# A helical minibinder against a TerB family protein

A phenylalanine, flanked by leucines and an isoleucine, presents its ring on the helical surface of a TerB family tellurite resistance protein from Aquimarina. This protein, possibly one domain of a longer chain, is the target. A 76-residue minibinder lays its first and third helices across the site.

Target sequence: MDYTHKEKLSLLSEMIELAKSDNELKNSELAFISLVAASLGITKDEVVNLIDNPVKKVILNSEFERIVQLHRLILVMNIDEQTNLKEIIAIKNVGLRMGLPPQAIDEVFQEMMKHKDRIIPTNVLMQIFKKFHN

Starting binder: MSEEEEEKEEKEEEKERKIIRIIRSIMAFFEPLGPSGPSYEEFSEVANEFKEEFKNGEIDIDELLEKLIELVKEFR

All structures here are computed, and whether an edit strengthens or weakens binding is a prediction that no measurement has confirmed. Each step applies edits chosen by a script to the best design so far and is judged against that design.

## The first helix and its two borders

Step 1 is R17K, at a first-helix arginine that forms a salt bridge with the target's E81. The edit is predicted to be harmless, though without benefit, and is not kept. Lysine retains the charge but finds no lasting partner, suggesting that this bridge contributes little.

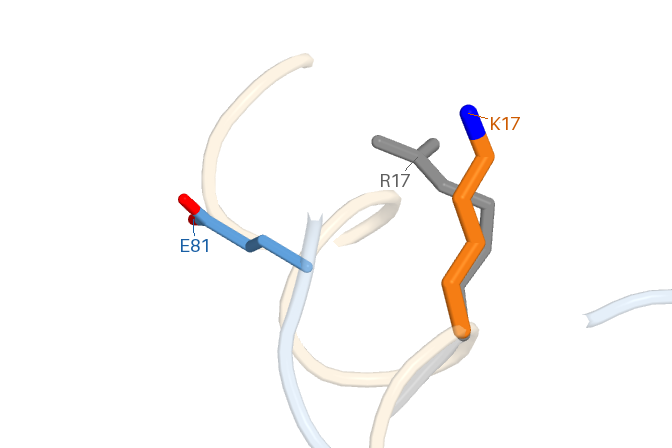
R17K is shown near E81, with the old side chain gray, the new one orange and target residues blue, as in all the close-ups. Each close-up shows one of several predicted models, with close polar atoms joined by dashes; only those that persist from model to model count as bonds in the text.

Step 2, E31D, shortens a glutamate farther along the helix that only grazes the target's P121 and N123. Predicted binding is essentially unchanged, and E31 stays. The aspartate just brushes the target's T122 and N123, so there is probably little to gain or lose between the two acids.

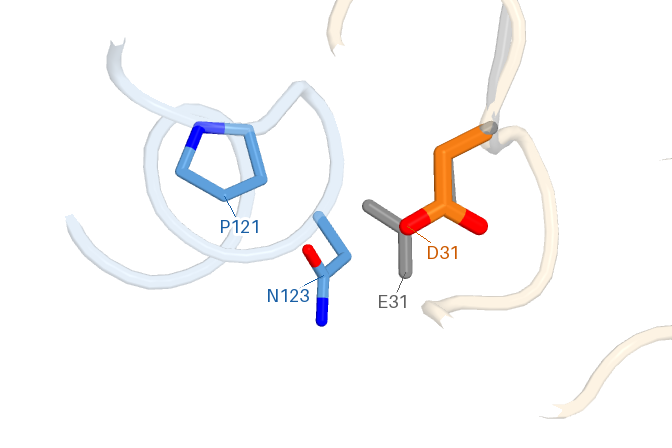
E31D is shown with the target's P121 and N123.

Step 3 combines K18G, R21Y and E31L. K18 and E31 make only glancing contacts. R21, however, hydrogen-bonds to the target's backbone at N78, I79, D80 and D117, and forms a salt bridge with D117. The combination is predicted to be harmful and is discarded. No reliable bound arrangement emerges. Tyrosine cannot reproduce arginine's charge and fan of hydrogen bonds, and glycine may loosen the helix, but their effects cannot be separated.

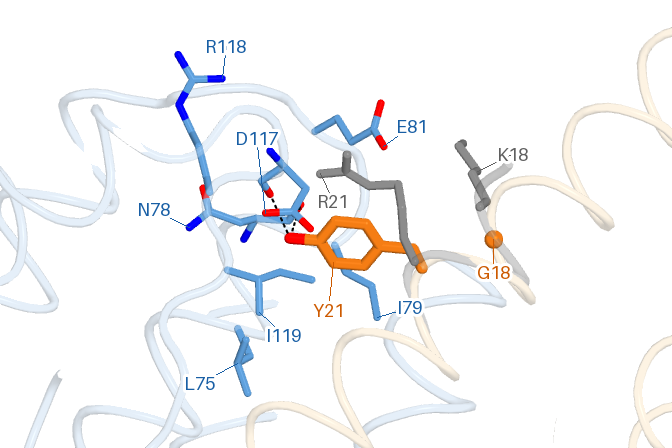
R21Y and K18G are shown with the target's L75, N78, I79, E81, D117, R118 and I119.

Step 4 brings I22R, A28G and V72L. I22 rests on the target's S28 and I79, the backbone of A28 hydrogen-bonds to the target's T122, and V72, on the third helix, meets the target's A38 and S39. Together the edits are predicted to be harmful, and none is kept. The binder's placement becomes uncertain. Putting a charge against the target's I79 is one plausible cause, and another is the flexibility of glycine.

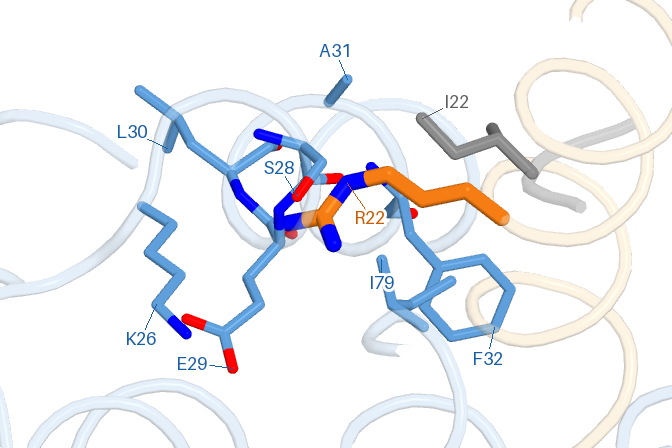
I22R is shown with the variant laid onto the earlier design's pose, near target residues including S28, F32 and I79.

Step 5 is L33I, where the first-helix leucine has no persistent contact with the target. This small edit is predicted to be very helpful, and it enters the best design so far. Isoleucine reaches the target's F64 and M126, while the binder's R21 gains a salt bridge with E81 and gives up backbone bonds to D80 and D117. Branching closer to the backbone may suit this nonpolar patch, or may help the whole helix settle.

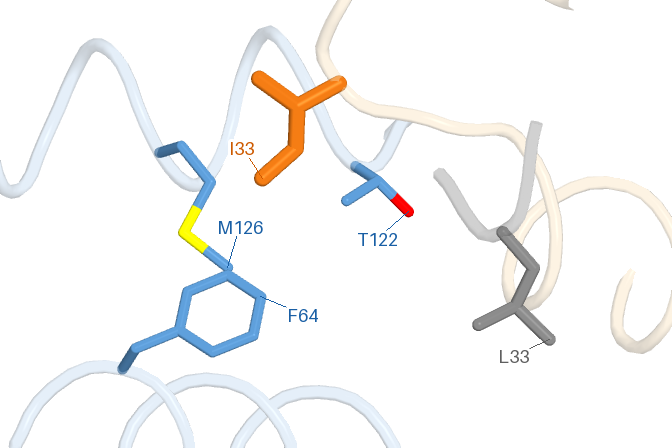
L33I is shown with the old binder laid onto the new pose, beside the target's F64, T122 and M126.

## Around the target's F32 and I79

Step 6, S25L, enlarges a first-helix serine that lies against the target's F32 and L75. It is predicted to be very harmful and is dropped. Leucine touches the target's L75, N78, I79 and I119, but the binder's K18 loses its hold on S28 and D80, and R21 loses its bridge to E81. The larger side chain probably wedges the helix out of position, at a cost that outweighs the added nonpolar contact.

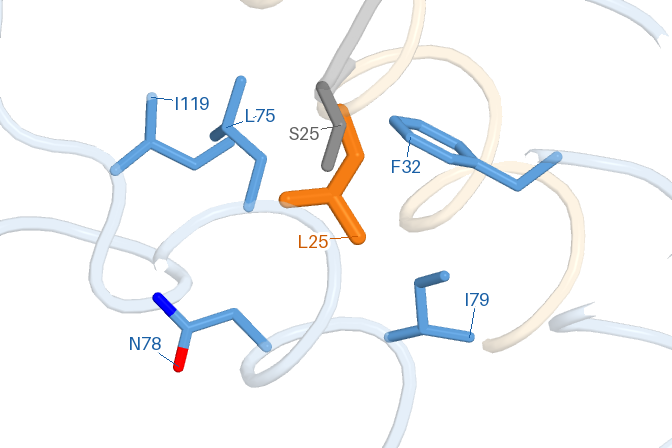
S25L is shown with the target's F32, L75, N78, I79 and I119.

Step 7 is R21A. The arginine now bonds to the target's backbone at N78 and I79 and pairs with both E81 and D117. Removing it is predicted to be severely harmful, so R21 remains. The variant has no dependable docking position. Because this edit stands alone, it is good evidence that the arginine anchors the helix, presumably by joining the target's acidic loops.

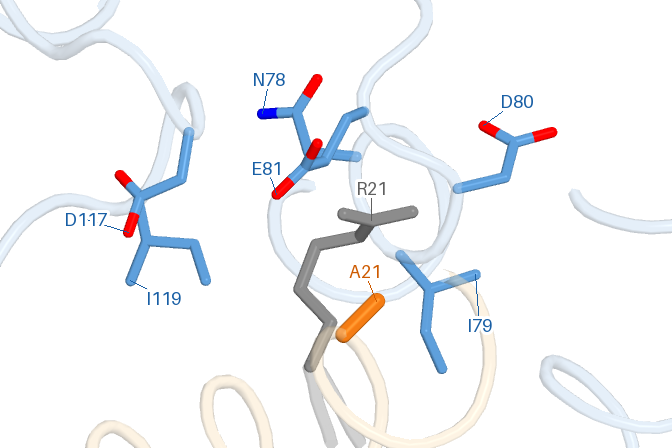
R21A is shown with the target's N78, I79, D80, E81, D117 and I119.

Step 8 joins E14A, S25L and G37R. Neither E14 nor the loop residue G37 engages the target, while S25 touches its F32 and L75. The prediction is again a very harmful change, and the set is abandoned. A14 and R37 find no partners. L25 makes the same contacts as in step 6, and the binder's R17 and K18 lose their salt bridges. S25L did comparable damage alone, so it could account for the result.

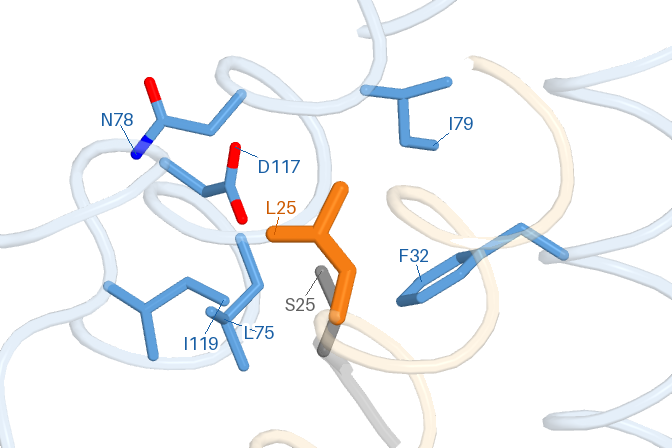
S25L is shown amid the target's F32, L75, N78, I79, D117 and I119.

Step 9 makes R17H, I22L and F29D. R17 pairs with the target's E81, I22 contacts its S28, F32 and I79, and F29 lies across its V68, H71, R72 and L75. These edits are predicted to be strongly harmful and are not retained. The complex cannot be modelled with confidence. An aspartate in a largely nonpolar spot is a reasonable suspect, since burying charge is costly, but no step tests it alone.

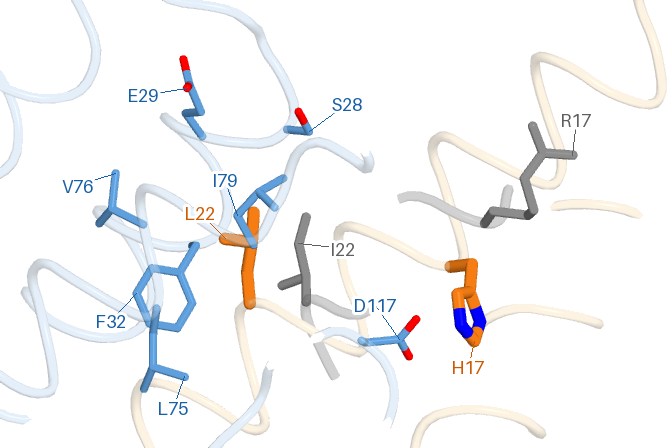
I22L and R17H are shown with the variant laid onto the earlier design's pose, near target residues including S28, F32, I79 and D117.

## From the target's M126 across to S39

Step 10 comprises F29H, P32M and R76A. F29 occupies the patch just described, and the binder's P32 has no steady partner at this stage. R76, just beyond the third helix, touches the target's S39 and hydrogen-bonds to its backbone. The trio is predicted to be helpful, and all three edits are carried forward.

The binder's M32 now spreads over the target's V68, H71, T122, L125 and M126. H29 contacts the target's V36 and R72 and hydrogen-bonds to S39, which A76 still touches. The binder's I33 leaves F64 and M126 for the target's V68. Flexible methionine seems to fill a nonpolar hollow while histidine supplies a polar partner for the serine, although no single edit can be credited.

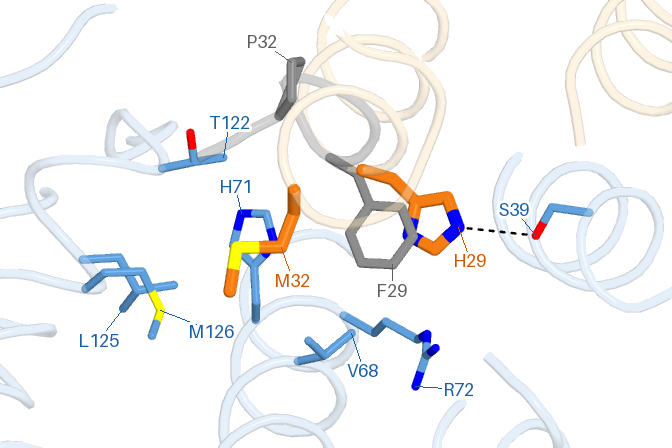
F29H and P32M are shown with the target's S39, V68, H71, R72, T122, L125 and M126.

## The F32 and L35 patch

Step 11 applies S25L to this new background, where the serine still meets the target's F32 and L75. The edit is predicted to be harmful, and serine stays. This time leucine keeps both contacts and adds N78, I79 and I119. Yet the binder's I22 parts from I79, I26 from F32, and R21 loses its bridge to E81. Once more, bulk here appears to displace the neighbors.

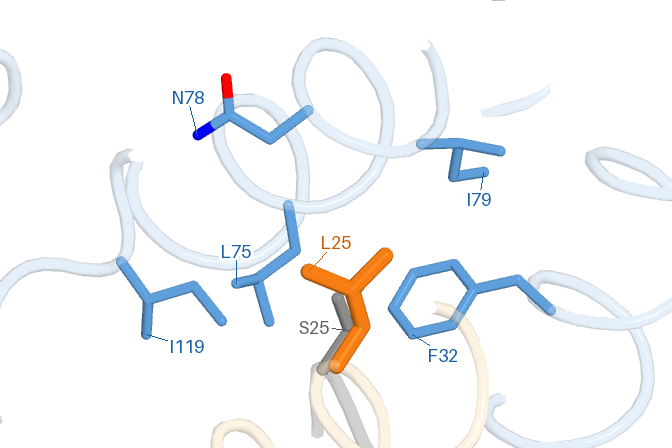
S25L is shown on the updated binder with the target's F32, L75, N78, I79 and I119.

Step 12 is I26L, at an isoleucine nestled against the target's F32, L35 and V36. The swap is predicted to be harmless but no improvement, and is not adopted. Leucine retains only L35. The lost contacts have no evident cost, perhaps because a nonpolar side chain of this size is enough.

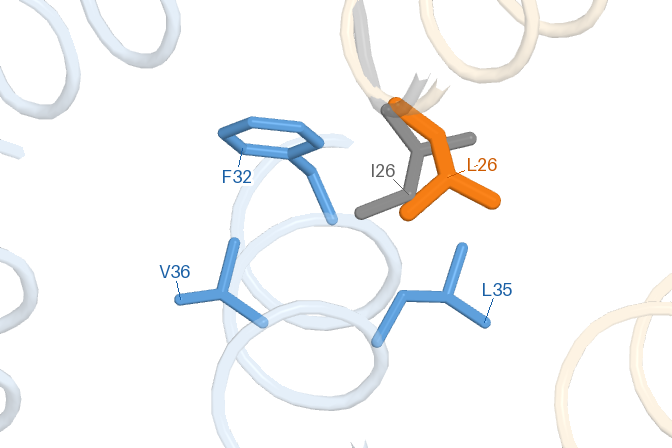
I26L is shown with the target's F32, L35 and V36.

## The rim at S39 and the outer helix

Step 13, A76E, replaces the alanine that sits against the target's S39. A harmful effect is predicted, so A76 is retained. Glutamate makes only faint contact with the serine. It may bring a charge to the rim without a partner to compensate.

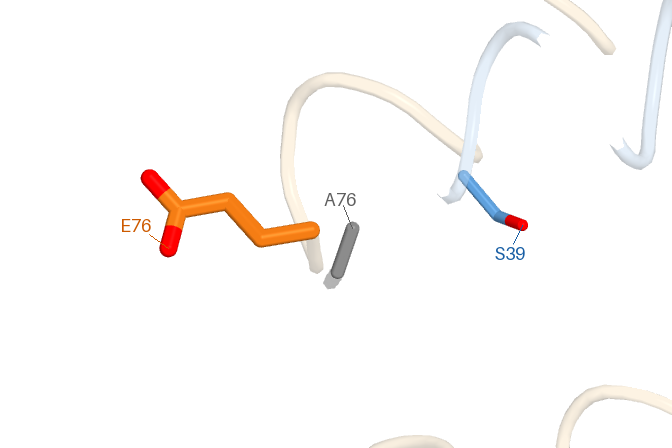
A76E is shown beside the target's S39.

Step 14 is F30M, at a first-helix phenylalanine that also leans on the target's S39. This edit is predicted to be helpful and joins the best design so far. Methionine scarcely reaches the serine, while the binder's I69 regains contact with the target's L35. A slimmer side chain might let the third helix sit closer, but the contacts explain the gain only weakly.

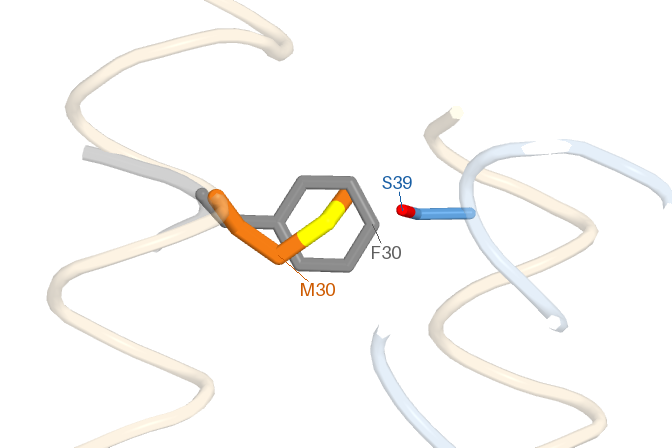
F30M is shown beside the target's S39.

Step 15, E9K, reverses a charge early in the first helix, where glutamate makes no regular contact with the target. It is predicted to be neutral and is left out. Lysine finds no partner either, as expected away from the interface.

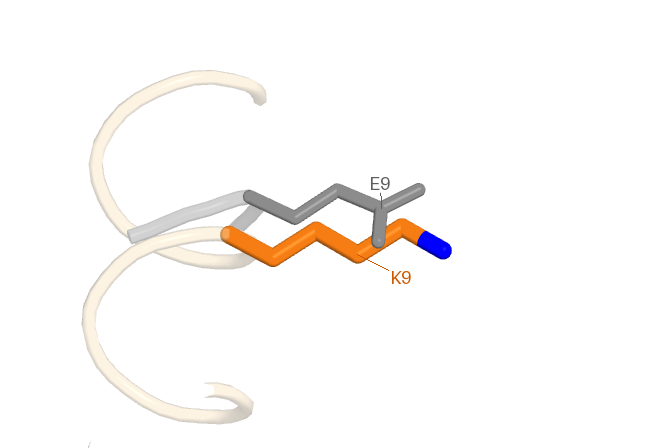
E9K is shown with no target residue close enough to be drawn.

## The L35 patch and the acidic loops

Step 16 repeats I26L with M30 in place, the isoleucine still touching the target's F32, L35 and V36. Again the edit is predicted to be harmless, with no gain, and I26 stays. Leucine keeps only L35, and the binder's I69 slips off that residue. The position seems to tolerate either isomer.

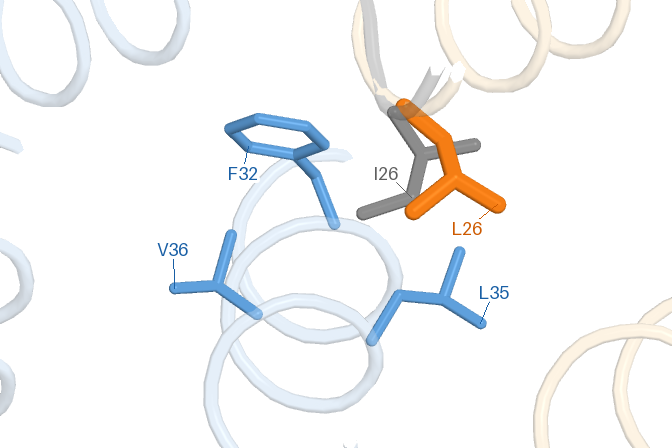
I26L is shown on the M30 binder with the target's F32, L35 and V36.

Step 17 combines R21K, I26K and K73R. R21 bonds to the target's I79 backbone and pairs with E81, I26 covers the same nonpolar patch, and K73, on the third helix, skims the target's A38. The combination is predicted to be very harmful and is set aside.

New hydrogen bonds do form: K21 to the target's N78 and D117 backbone, K26 to its L35 backbone and S39, and R73 to its I42 backbone. However, position 21 loses the E81 bridge, and position 26 loses F32 and V36. Leucine lost that same pair without penalty, so the likelier problems are a charge on a nonpolar surface and the missing arginine. Their shares remain unknown.

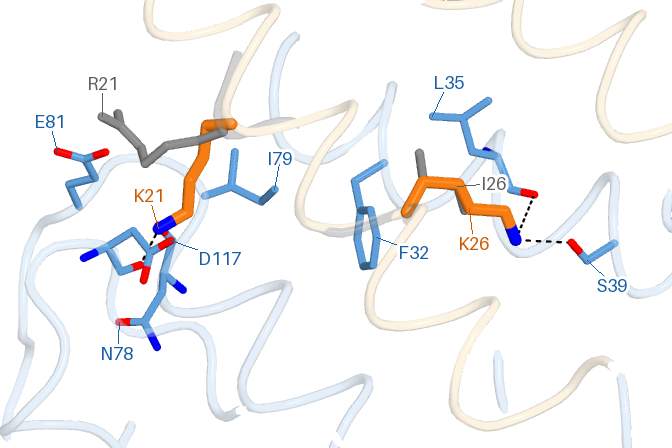
R21K and I26K are shown with the target's F32, L35, S39, N78, I79, E81 and D117.

## The whole interface

The best design overall comes from step 14 and carries F29H, F30M, P32M, L33I and R76A. It is predicted to bind far better than the starting design, and its interface is modelled with confidence.

Final binder: MSEEEEEKEEKEEEKERKIIRIIRSIMAHMEMIGPSGPSYEEFSEVANEFKEEFKNGEIDIDELLEKLIELVKEFA

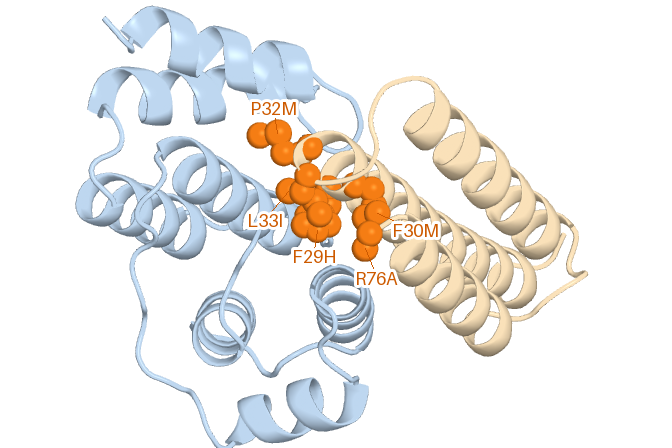
The final complex is shown with the target pale blue, the binder pale orange and the side chains that differ from the start as orange spheres.

## What this target wants

The predictions favor an arginine at binder position 21, reaching the target's I79 backbone and the acidic E81 and D117. Beside it they favor a small residue at 25, with nonpolar side chains at 22 and 26 around the target's F32 and L35. Isoleucine and leucine serve about equally at 26.

Farther along, isoleucine is favored over leucine at 33, and methionine over phenylalanine at 30. M32, in the hollow by the target's V68, L125 and M126, is favored as part of a set with H29 and A76, which both meet the target's S39. On the third helix, L65, L68, I69 and V72 cover the target's A31, L35, A38 and S39, though none is tested alone.

The predictions argue against removing R21, crowding position 25 with leucine, or placing glutamate at 76. Charges at 22, 26 and 29 also look unfavorable, though they appear only alongside other edits. Swaps tried singly at 9, 17 and 31 matter little. Throughout, an added contact is worth having only if the neighboring side chains can still sit well against the target.